Target, an adenylate kinase from the Parcubacteria group: MKQSKILNIFLLGLSGAGKGSQALLLKSKFSLELINTGDLLRAIAENKTVFGQKLSAALKKGHLAPNWLTNYLWLNKLLYIPLNKGVILEGSPRSLEQATLLTEVFNWLGRTNYRAIYLKVSEKEVTKRLLARRICTNCGKIVSLELNPTLKKCPYCGGKLKCRADDTPDAIKNRIAFFHKEVKPVISYFQKQKRLIEINGEGTMEEVHYRILASLKSIK
Starting binder, a nanobody: QVQLVESGGGLVQSGDSLRLSCTASGRLSRFIAVGWYRQAPGKRRELVADILNERYEDYADSVKGRFTISRDNTKDTVYLQMNSLKPEDTAVYYCNALSRQNLRSYWGKGTQVTVSS

The predicted pose of the binder on its target:
Amino acid sequence: MKQSKILNIFLLGLSGAGKGSQALLLKSKFSLELINTGDLLRAIAENKTVFGQKLSAALKKGHLAPNWLTNYLWLNKLLYIPLNKGVILEGSPRSLEQATLLTEVFNWLGRTNYRAIYLKVSEKEVTKRLLARRICTNCGKIVSLELNPTLKKCPYCGGKLKCRADDTPDAIKNRIAFFHKEVKPVISYFQKQKRLIEINGEGTMEEVHYRILASLKSIK
Amino acid sequence: QVQLVESGGGLVQSGDSLRLSCTASGRLSRFIAVGWYRQAPGKRRELVADILNERYEDYADSVKGRFTISRDNTKDTVYLQMNSLKPEDTAVYYCNALSRQNLRSYWGKGTQVTVSS
């Protein structure tokens, strides 16, 4: 198979950096297939099995799932995606082990046009965003209390708002510490390969999206 | 709930112009991005042009300088003015809109543009 020009993206950054919104915007813009390993892990954690309960407890504390499980989940999804459709990953890679396996698999499949996009947001700003984050129990939409701290109901459907279980101060600290220990080496890994795009992730969703698009055009 | 209706496609000769229209069933301001994609037989759907946040226009390299995207909020309509058409512009053209509220993508049914040499 000829070397592919089909775009593949790996989103990196702290929890709360806006990766989810950018993944959806990029998916729409470039007609990519989204693999969200966080969503896959949370679906498993909802099972009433001993395995699901063990995973749920770890995720609530801000701990990561084992590399072997995370790798299995994105691999399993990747196997069903046609080679003529680009892929965007969110939630992986989150360790050097995951990054090396991911690049090995993508290279073997001929998916050689891949970039890691690192959304840079300060720890202070991420902590602020996560402490203000709420999720609607009815429609699942994420709502920020930064601009409306007294908001008690979902402005979109009227449902109840709750904190995500892993948005406690202790869980946030654990995720930030993990990022420095395990994810920073991933950033260096892609930087050494000249495959890293660093993006200022502060500002509006539209401004951040525009910066990503401008950076992708300059690489052609 | 959201409907996008394309019109203005057809058969034309190389060098001709066409104008595509896409009318939304609601206000265009509800969308963070609106635009046009196309798909030729045997090829992937590709971006032609879009408008991000009512401000930032973007064009595929293959159409830059020949195509112009615009919007009319009073008619809730997005336009694609296609000048200097080439046979390689032959495709089904789809209107696309991305909701501000949930980032969900909505598609029209498409309109055929065929450019003969």

Adenylate kinases are enzymes that interconvert adenine nucleotides. Residues are numbered sequentially along each chain as shown, not by an antibody scheme. All structures and all effects on binding described here are computed estimates, and none has been tested by experiment.

The modeled site on the target combines a greasy patch with charged surroundings. Helix residues S21, L24, L25, S28 and K29 form one side, and M205, E206, E207, H209, Y210, L213 and K217 form another; K141 and the loop residues N84, K85 and Y156 lie at the edges. In the starting binder, CDR3 places L103 against S21, L24, L25 and M205, and L98 against L25 and S28. I32 in CDR1 touches L25 and E206, while L52 and Y56 in CDR2 cover Y210, with L52 also reaching H209. Charge pairs surround this core: the binder's D50 with the target's K29, D58 with K29 and K217, D61 with K220, and R100 with E206. From the framework, Y37 and R44 hydrogen-bond to the target's backbone, and L47 rests on K29.

The first round makes a single CDR3 substitution, N102T. It scores level with the starting design, which stays in place. N102 makes only slight contact with the target's K141, and T102 does little more, adding a light touch on L24. One small polar side chain replaces another at the edge of the site, which may be why so little changes.

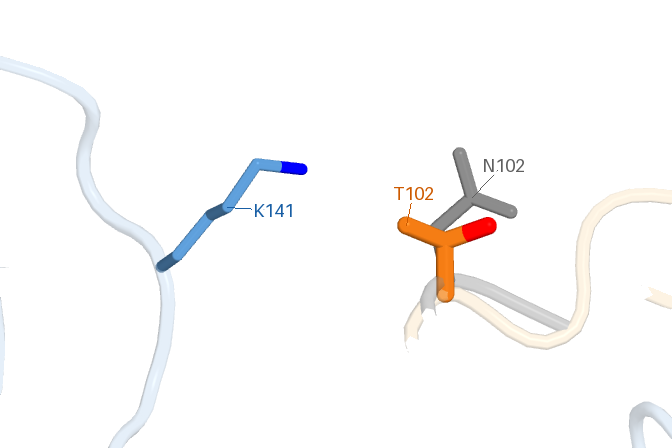
Close-up of N102T near the target's K141, with the old side chain gray, the new one orange and the target residue blue. In every panel, a dashed line is a polar contact in that particular model; the discussion ignores those that don't recur across predictions.

The next round combines I32E in CDR1 with D50N and Y59S in CDR2. Computed binding goes down by a large margin, and the starting design is kept. I32 had rested on L25 and E206, D50 had paired with K29, and Y59 had grazed K217. The variant has no dependable modeled placement, so its new contacts cannot be read. A plausible reason is charge: E32 would bring a negative group toward E206, while N50 gives up the negative charge that faces K29. The round does not separate the three substitutions.

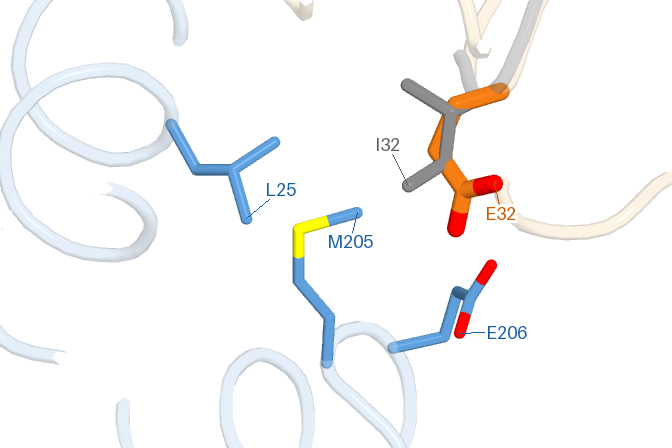
Close-up of I32E, laid onto the earlier design's pose, with the target's L25, M205 and E206.

N53G in CDR2 and Q101A in CDR3 are introduced together. The pair scores above the starting design and becomes the best design so far. N53 had rested on E206, and G53 only grazes it; A101 still sits against Y156, as Q101 did. Y37 also loses its hydrogen bond to the backbone of K29. The contacts therefore show no obvious source for the gain, and neither substitution can claim it alone.

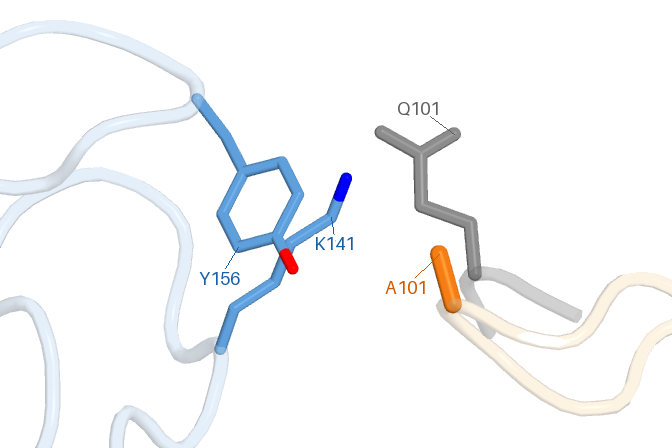
Close-up of Q101A with the target's K141 and Y156.

Three CDR2 substitutions follow on that design: D50P, L52D and D58H. Computed binding falls far below the best design so far, which is retained. D50 and D58 had both paired with K29, D58 also with K217, and L52 had covered E206, H209 and Y210. No reliable pose is predicted for the variant. The likely problem is that two negative charges facing lysines disappear while a new one arrives near E206, though the blame cannot be divided.

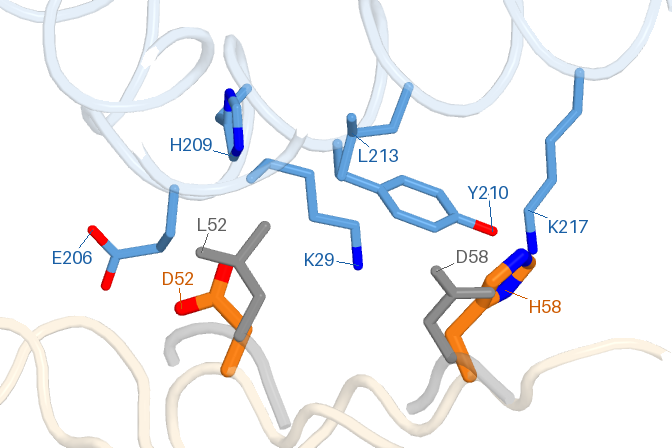
Close-up of L52D and D58H, laid onto the earlier design's pose, with the target's K29, E206, H209, Y210, L213 and K217.

I32M in CDR1, G53Y in CDR2 and S105Q in CDR3 form the next set. It too scores far below the best design so far and is set aside. Before the change, I32 touches L25, M205 and E206, G53 makes slight contact with E206, and S105 does the same with S28. Afterward, the model gives no trustworthy arrangement. All three new side chains are larger than the old ones, so crowding is possible, but nothing shows which one matters.

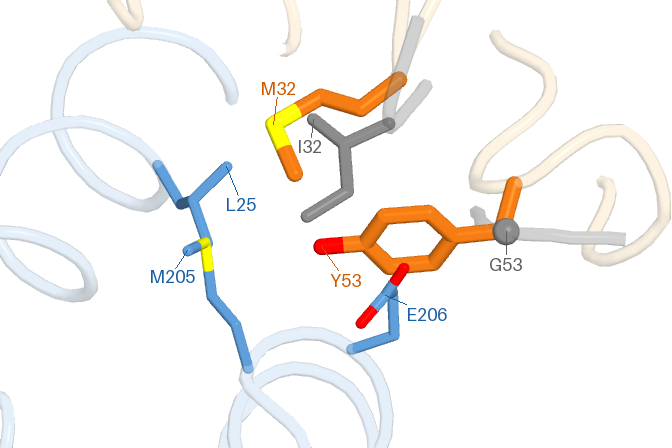
Close-up of I32M and G53Y with the target's L25, M205 and E206.

L98I changes one CDR3 residue to its isomer. Computed binding goes up, and I98 is carried forward in the new best design so far. L98 had rested on S28; I98 rests on L25 instead. Because this substitution is made alone, the gain belongs to it. One inference is that the branched nonpolar side chain is better placed against a leucine than against a serine.

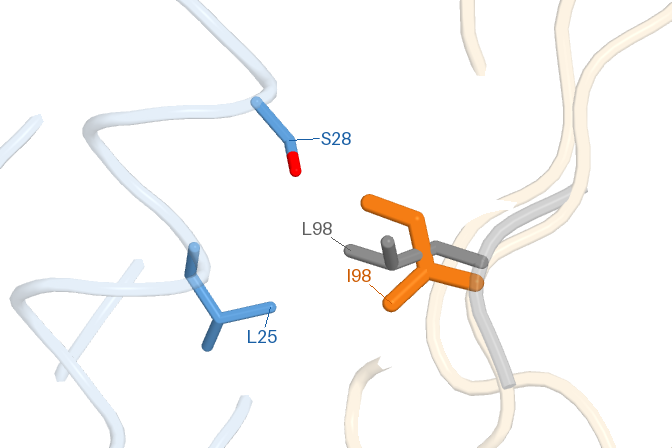
Close-up of L98I with the target's L25 and S28.

L52F and Y56K in CDR2 are now joined by N102Q in CDR3. The set scores below the best design so far, which remains unchanged. F52 keeps E206 and H209, gives up Y210 and gains L25; K56 stays on Y210, and Q102 moves from a light touch on Y156 to fuller contact with K141. Y37 regains a hydrogen bond to the backbone of K29, but I32 loses L25 and M205. The bulkier F52 may be displacing I32 from the greasy patch, although the other two substitutions could contribute.

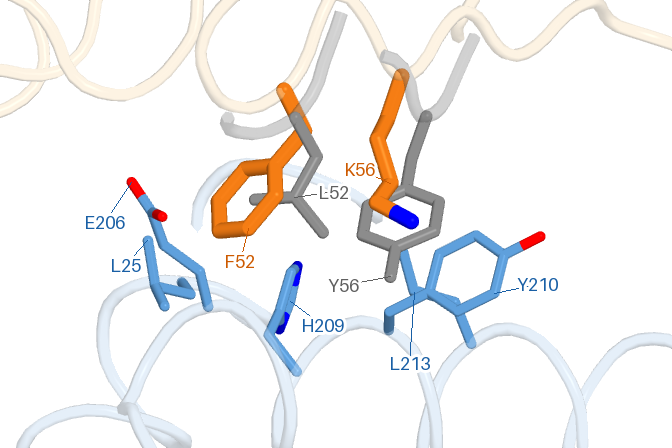
Close-up of L52F and Y56K with the target's L25, E206, H209, Y210 and L213.

The next pair is L52S in CDR2 and A101Q in CDR3, the latter restoring the original residue. Computed binding drops heavily, so L52 and A101 both stay. S52 only grazes E206 and H209 and no longer reaches Y210, whereas L52 had covered all three. At 101, a backbone hydrogen bond to Y156 gives way to side-chain contact with the same residue. Y56 gains contact with E207, and Y59 gains a backbone hydrogen bond to K217, yet neither offsets the loss. The small, polar serine probably fills the space poorly, but A101Q is not tested apart from it.

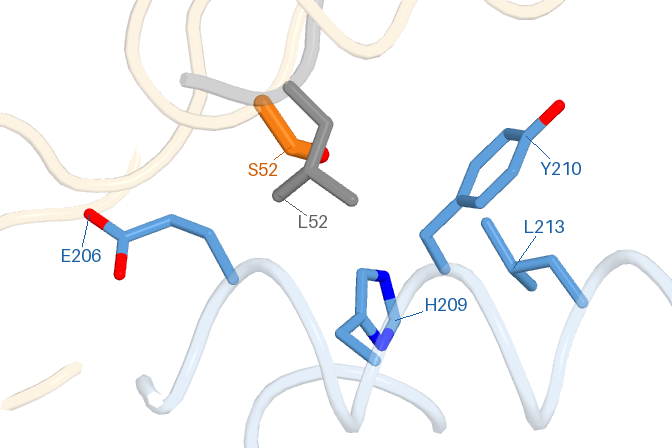
Close-up of L52S with the target's E206, H209, Y210 and L213.

L103F is a lone substitution at the CDR3 residue that sits against S21, L24 and M205. It scores below the best design so far and is not kept. F103 holds all three contacts and adds L25, so the contact list does not explain the decline. The extra bulk of the aromatic ring may simply fit this patch less well.

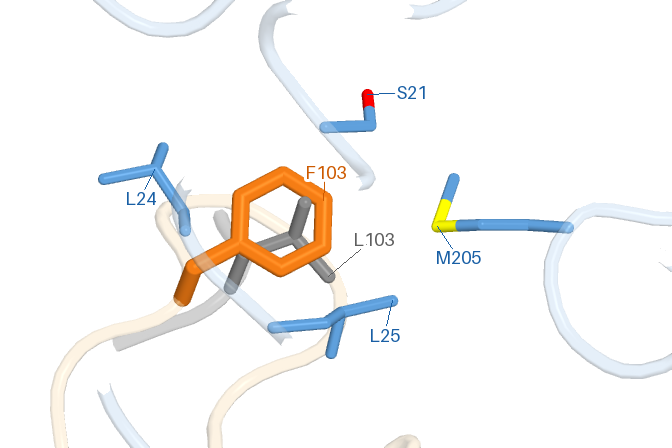
Close-up of L103F with the target's S21, L24, L25 and M205.

L52I and Y56T in CDR2 come with I98R in CDR3. Computed binding goes down sharply, and the previous residues are retained. L52 had covered E206, H209 and Y210, Y56 had rested on Y210, and I98 on L25; the new complex has no settled pose. Placing a charged arginine where a nonpolar residue had faced L25 is a likely difficulty, but the three effects are not isolated.

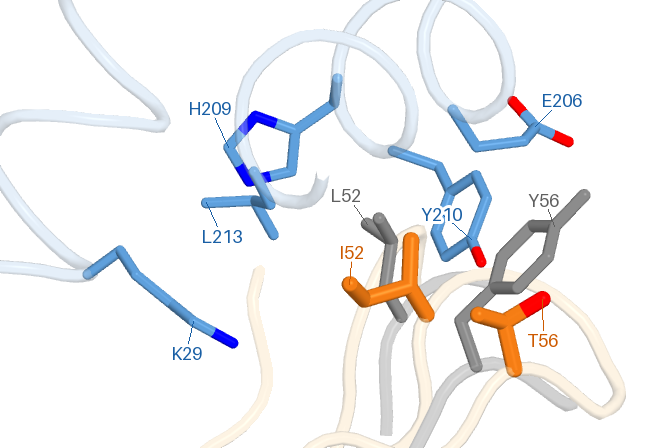
Close-up of L52I and Y56T with the target's K29, E206, H209, Y210 and L213.

N102T returns alone, now on the improved background. Again there is no real difference in computed binding, and N102 stays. The light touch on Y156 becomes fuller contact with the same residue, but the score does not follow. This suggests that a polar contact at this edge counts for little by itself.

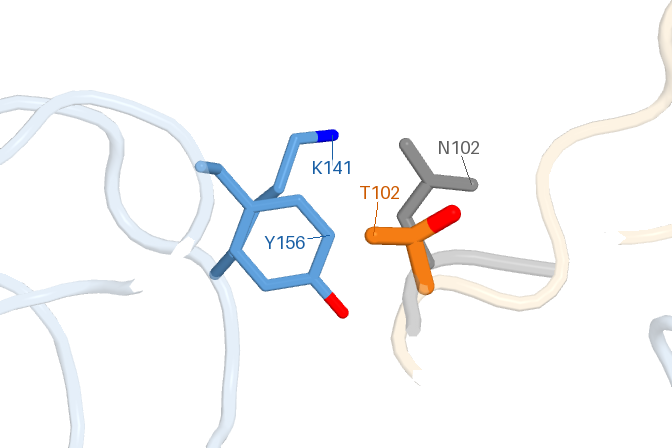
Close-up of N102T with the target's K141 and Y156.

Another set brings L52D and Y56V in CDR2 together with L103P in CDR3. It scores far below the best design so far, which is kept. L52 and Y56 had shared Y210, with L52 also on E206 and H209, while L103 had held S21, L24 and M205. None of these contacts can be traced in the variant, whose pose is unreliable. D52 would again put a negative charge near E206, a probable liability, though the other changes may also do harm.

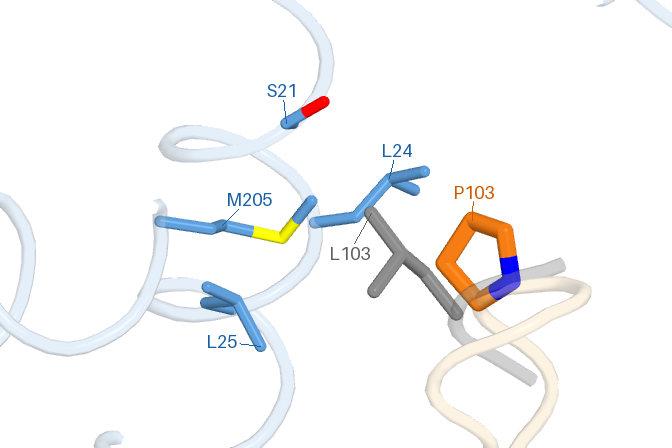
Close-up of L103P, laid onto the earlier design's pose, with the target's S21, L24, L25 and M205.

R104E reverses a charge in CDR3. The result is on a par with the best design so far, and R104 remains. R104 lies near K141, a residue of like charge; E104 removes that mismatch but finds no steady contact of its own. Elsewhere, R44 gains a hydrogen bond to the backbone of N84. Position 104 may sit too far from a firm partner for its charge to matter much.

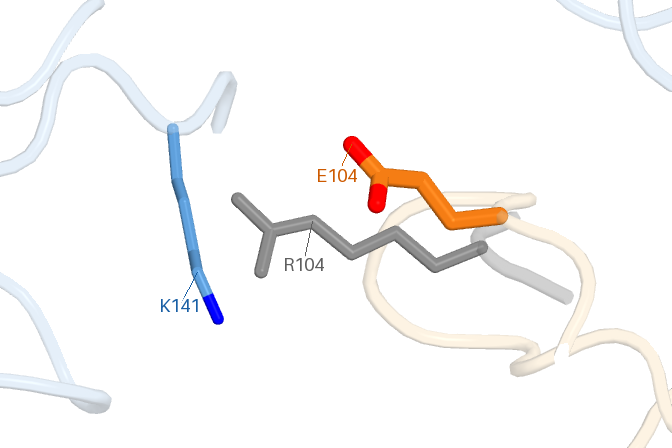
Close-up of R104E with the target's K141.

Y56W in CDR2 is paired with L103I in CDR3. Computed binding holds steady, and neither substitution is adopted. W56 keeps Y210 and adds E206 and E207, while I103 keeps S21, L24 and M205 and adds L25. Both replacements preserve the general character of the side chain, aromatic at 56 and nonpolar at 103, which fits the flat result. Opposing effects could still be hidden in the pair.

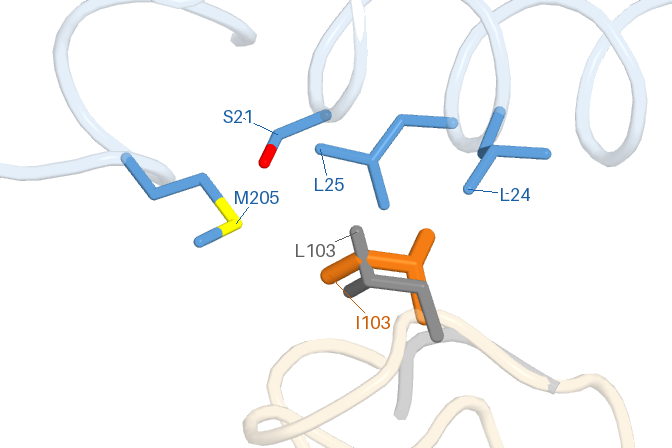
Close-up of L103I with the target's S21, L24, L25 and M205.

L103T tests the same CDR3 position alone. It scores below the best design so far, and L103 stays. T103 is listed against S21, L24, L25 and M205, one residue more than L103 touches, so lost contacts are not the cause. More likely, its polar hydroxyl suits this largely nonpolar patch less well.

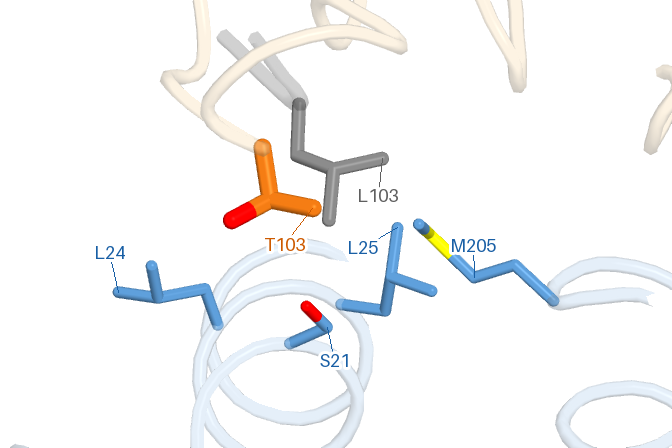
Close-up of L103T with the target's S21, L24, L25 and M205.

A33V in CDR1 joins N102T and S105E in CDR3. Computed binding goes up, and all three substitutions enter the new best design so far. A33 had no steady target contact, and V33 lightly touches L25; T102 rests on K141 where N102 had only brushed Y156; E105 now sits firmly on S28, which S105 had merely grazed. The added contacts may account for the gain. N102T is neutral in both of its solo rounds, but the share of each substitution here remains unknown.

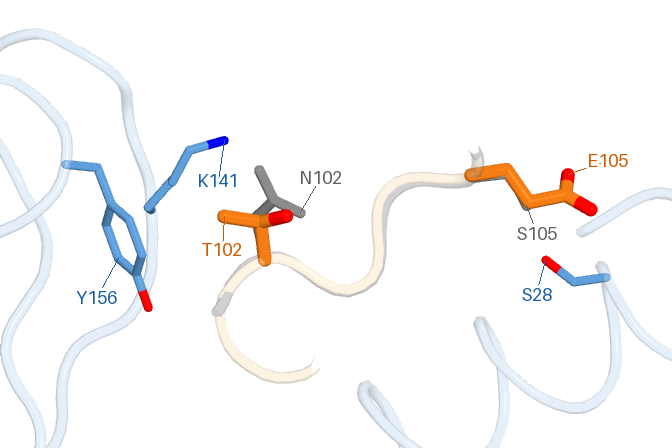
Close-up of N102T and S105E with the target's S28, K141 and Y156.

Y56M replaces the CDR2 tyrosine on its own. Computed binding is essentially unchanged, so Y56 is kept. M56 stays on Y210 and adds E206. A long, nonpolar side chain apparently can stand in for the aromatic one here, without any advantage from the extra contact.

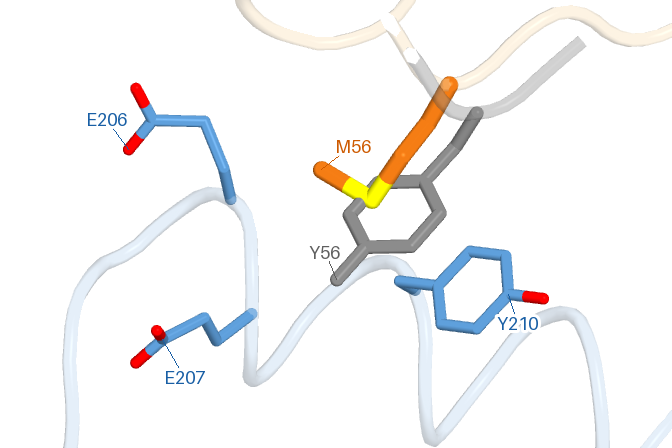
Close-up of Y56M with the target's E206, E207 and Y210.

V33E in CDR1 and R104Y in CDR3 are made together. The pair scores below the best design so far and is not carried forward. V33's light touch on L25 becomes an equally light one on K29, and neither R104 nor Y104 has a steady target contact. Trading a nonpolar group beside L25 for a charged one may be the cost, but R104Y cannot be excluded.

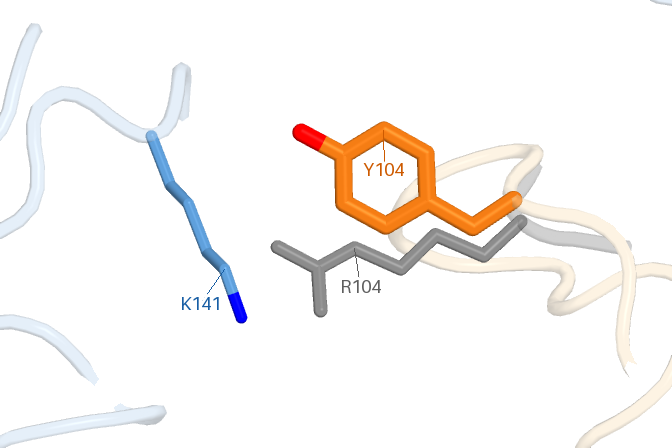
Close-up of R104Y with the target's K141.

The best design overall is therefore the one carrying A33V, N53G, L98I, Q101A, N102T and S105E, and its computed binding is far above that of the starting binder.

Final binder: QVQLVESGGGLVQSGDSLRLSCTASGRLSRFIVVGWYRQAPGKRRELVADILGERYEDYADSVKGRFTISRDNTKDTVYLQMNSLKPEDTAVYYCNAISRATLREYWGKGTQVTVSS

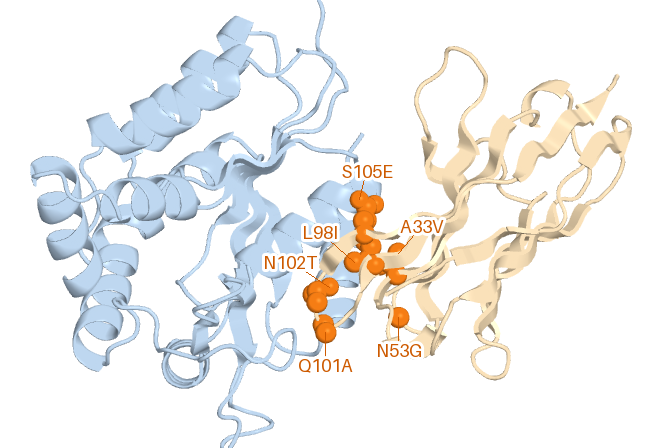
The whole final complex, with the target pale blue, the binder pale orange and the side chains that differ from the start shown as orange spheres.

Taken together, the predictions favor a binder with a nonpolar center and well-placed charges around it. At 103, which faces S21, L24, L25 and M205, leucine is the safest choice: phenylalanine and threonine each lower the score alone, while isoleucine is tolerated alongside Y56W. At 98, isoleucine is preferred to leucine, and arginine appears only in a set that fails badly. I32 and L52 are best left as they are, since every set that changes either one scores lower, although no round isolates them. Position 56 needs a sizable side chain over Y210; methionine matches tyrosine, and tryptophan is tolerated in a pair.

For charge, the models favor keeping D50 and D58 opposite K29 and K217, and R100 opposite E206. Sets that remove the first two score far lower, though always with other changes; R100 is never varied. New negative charge near E206 looks risky, whereas E105 beside S28 belongs to a set that helps. Small residues at 53 and 101 also arrive in a favorable pair, and the sets that enlarge them again do poorly. Positions 102 and 104, at the edge, offer little by themselves. A longer contact list is no guarantee of a better score, as the substitutions at 103 show.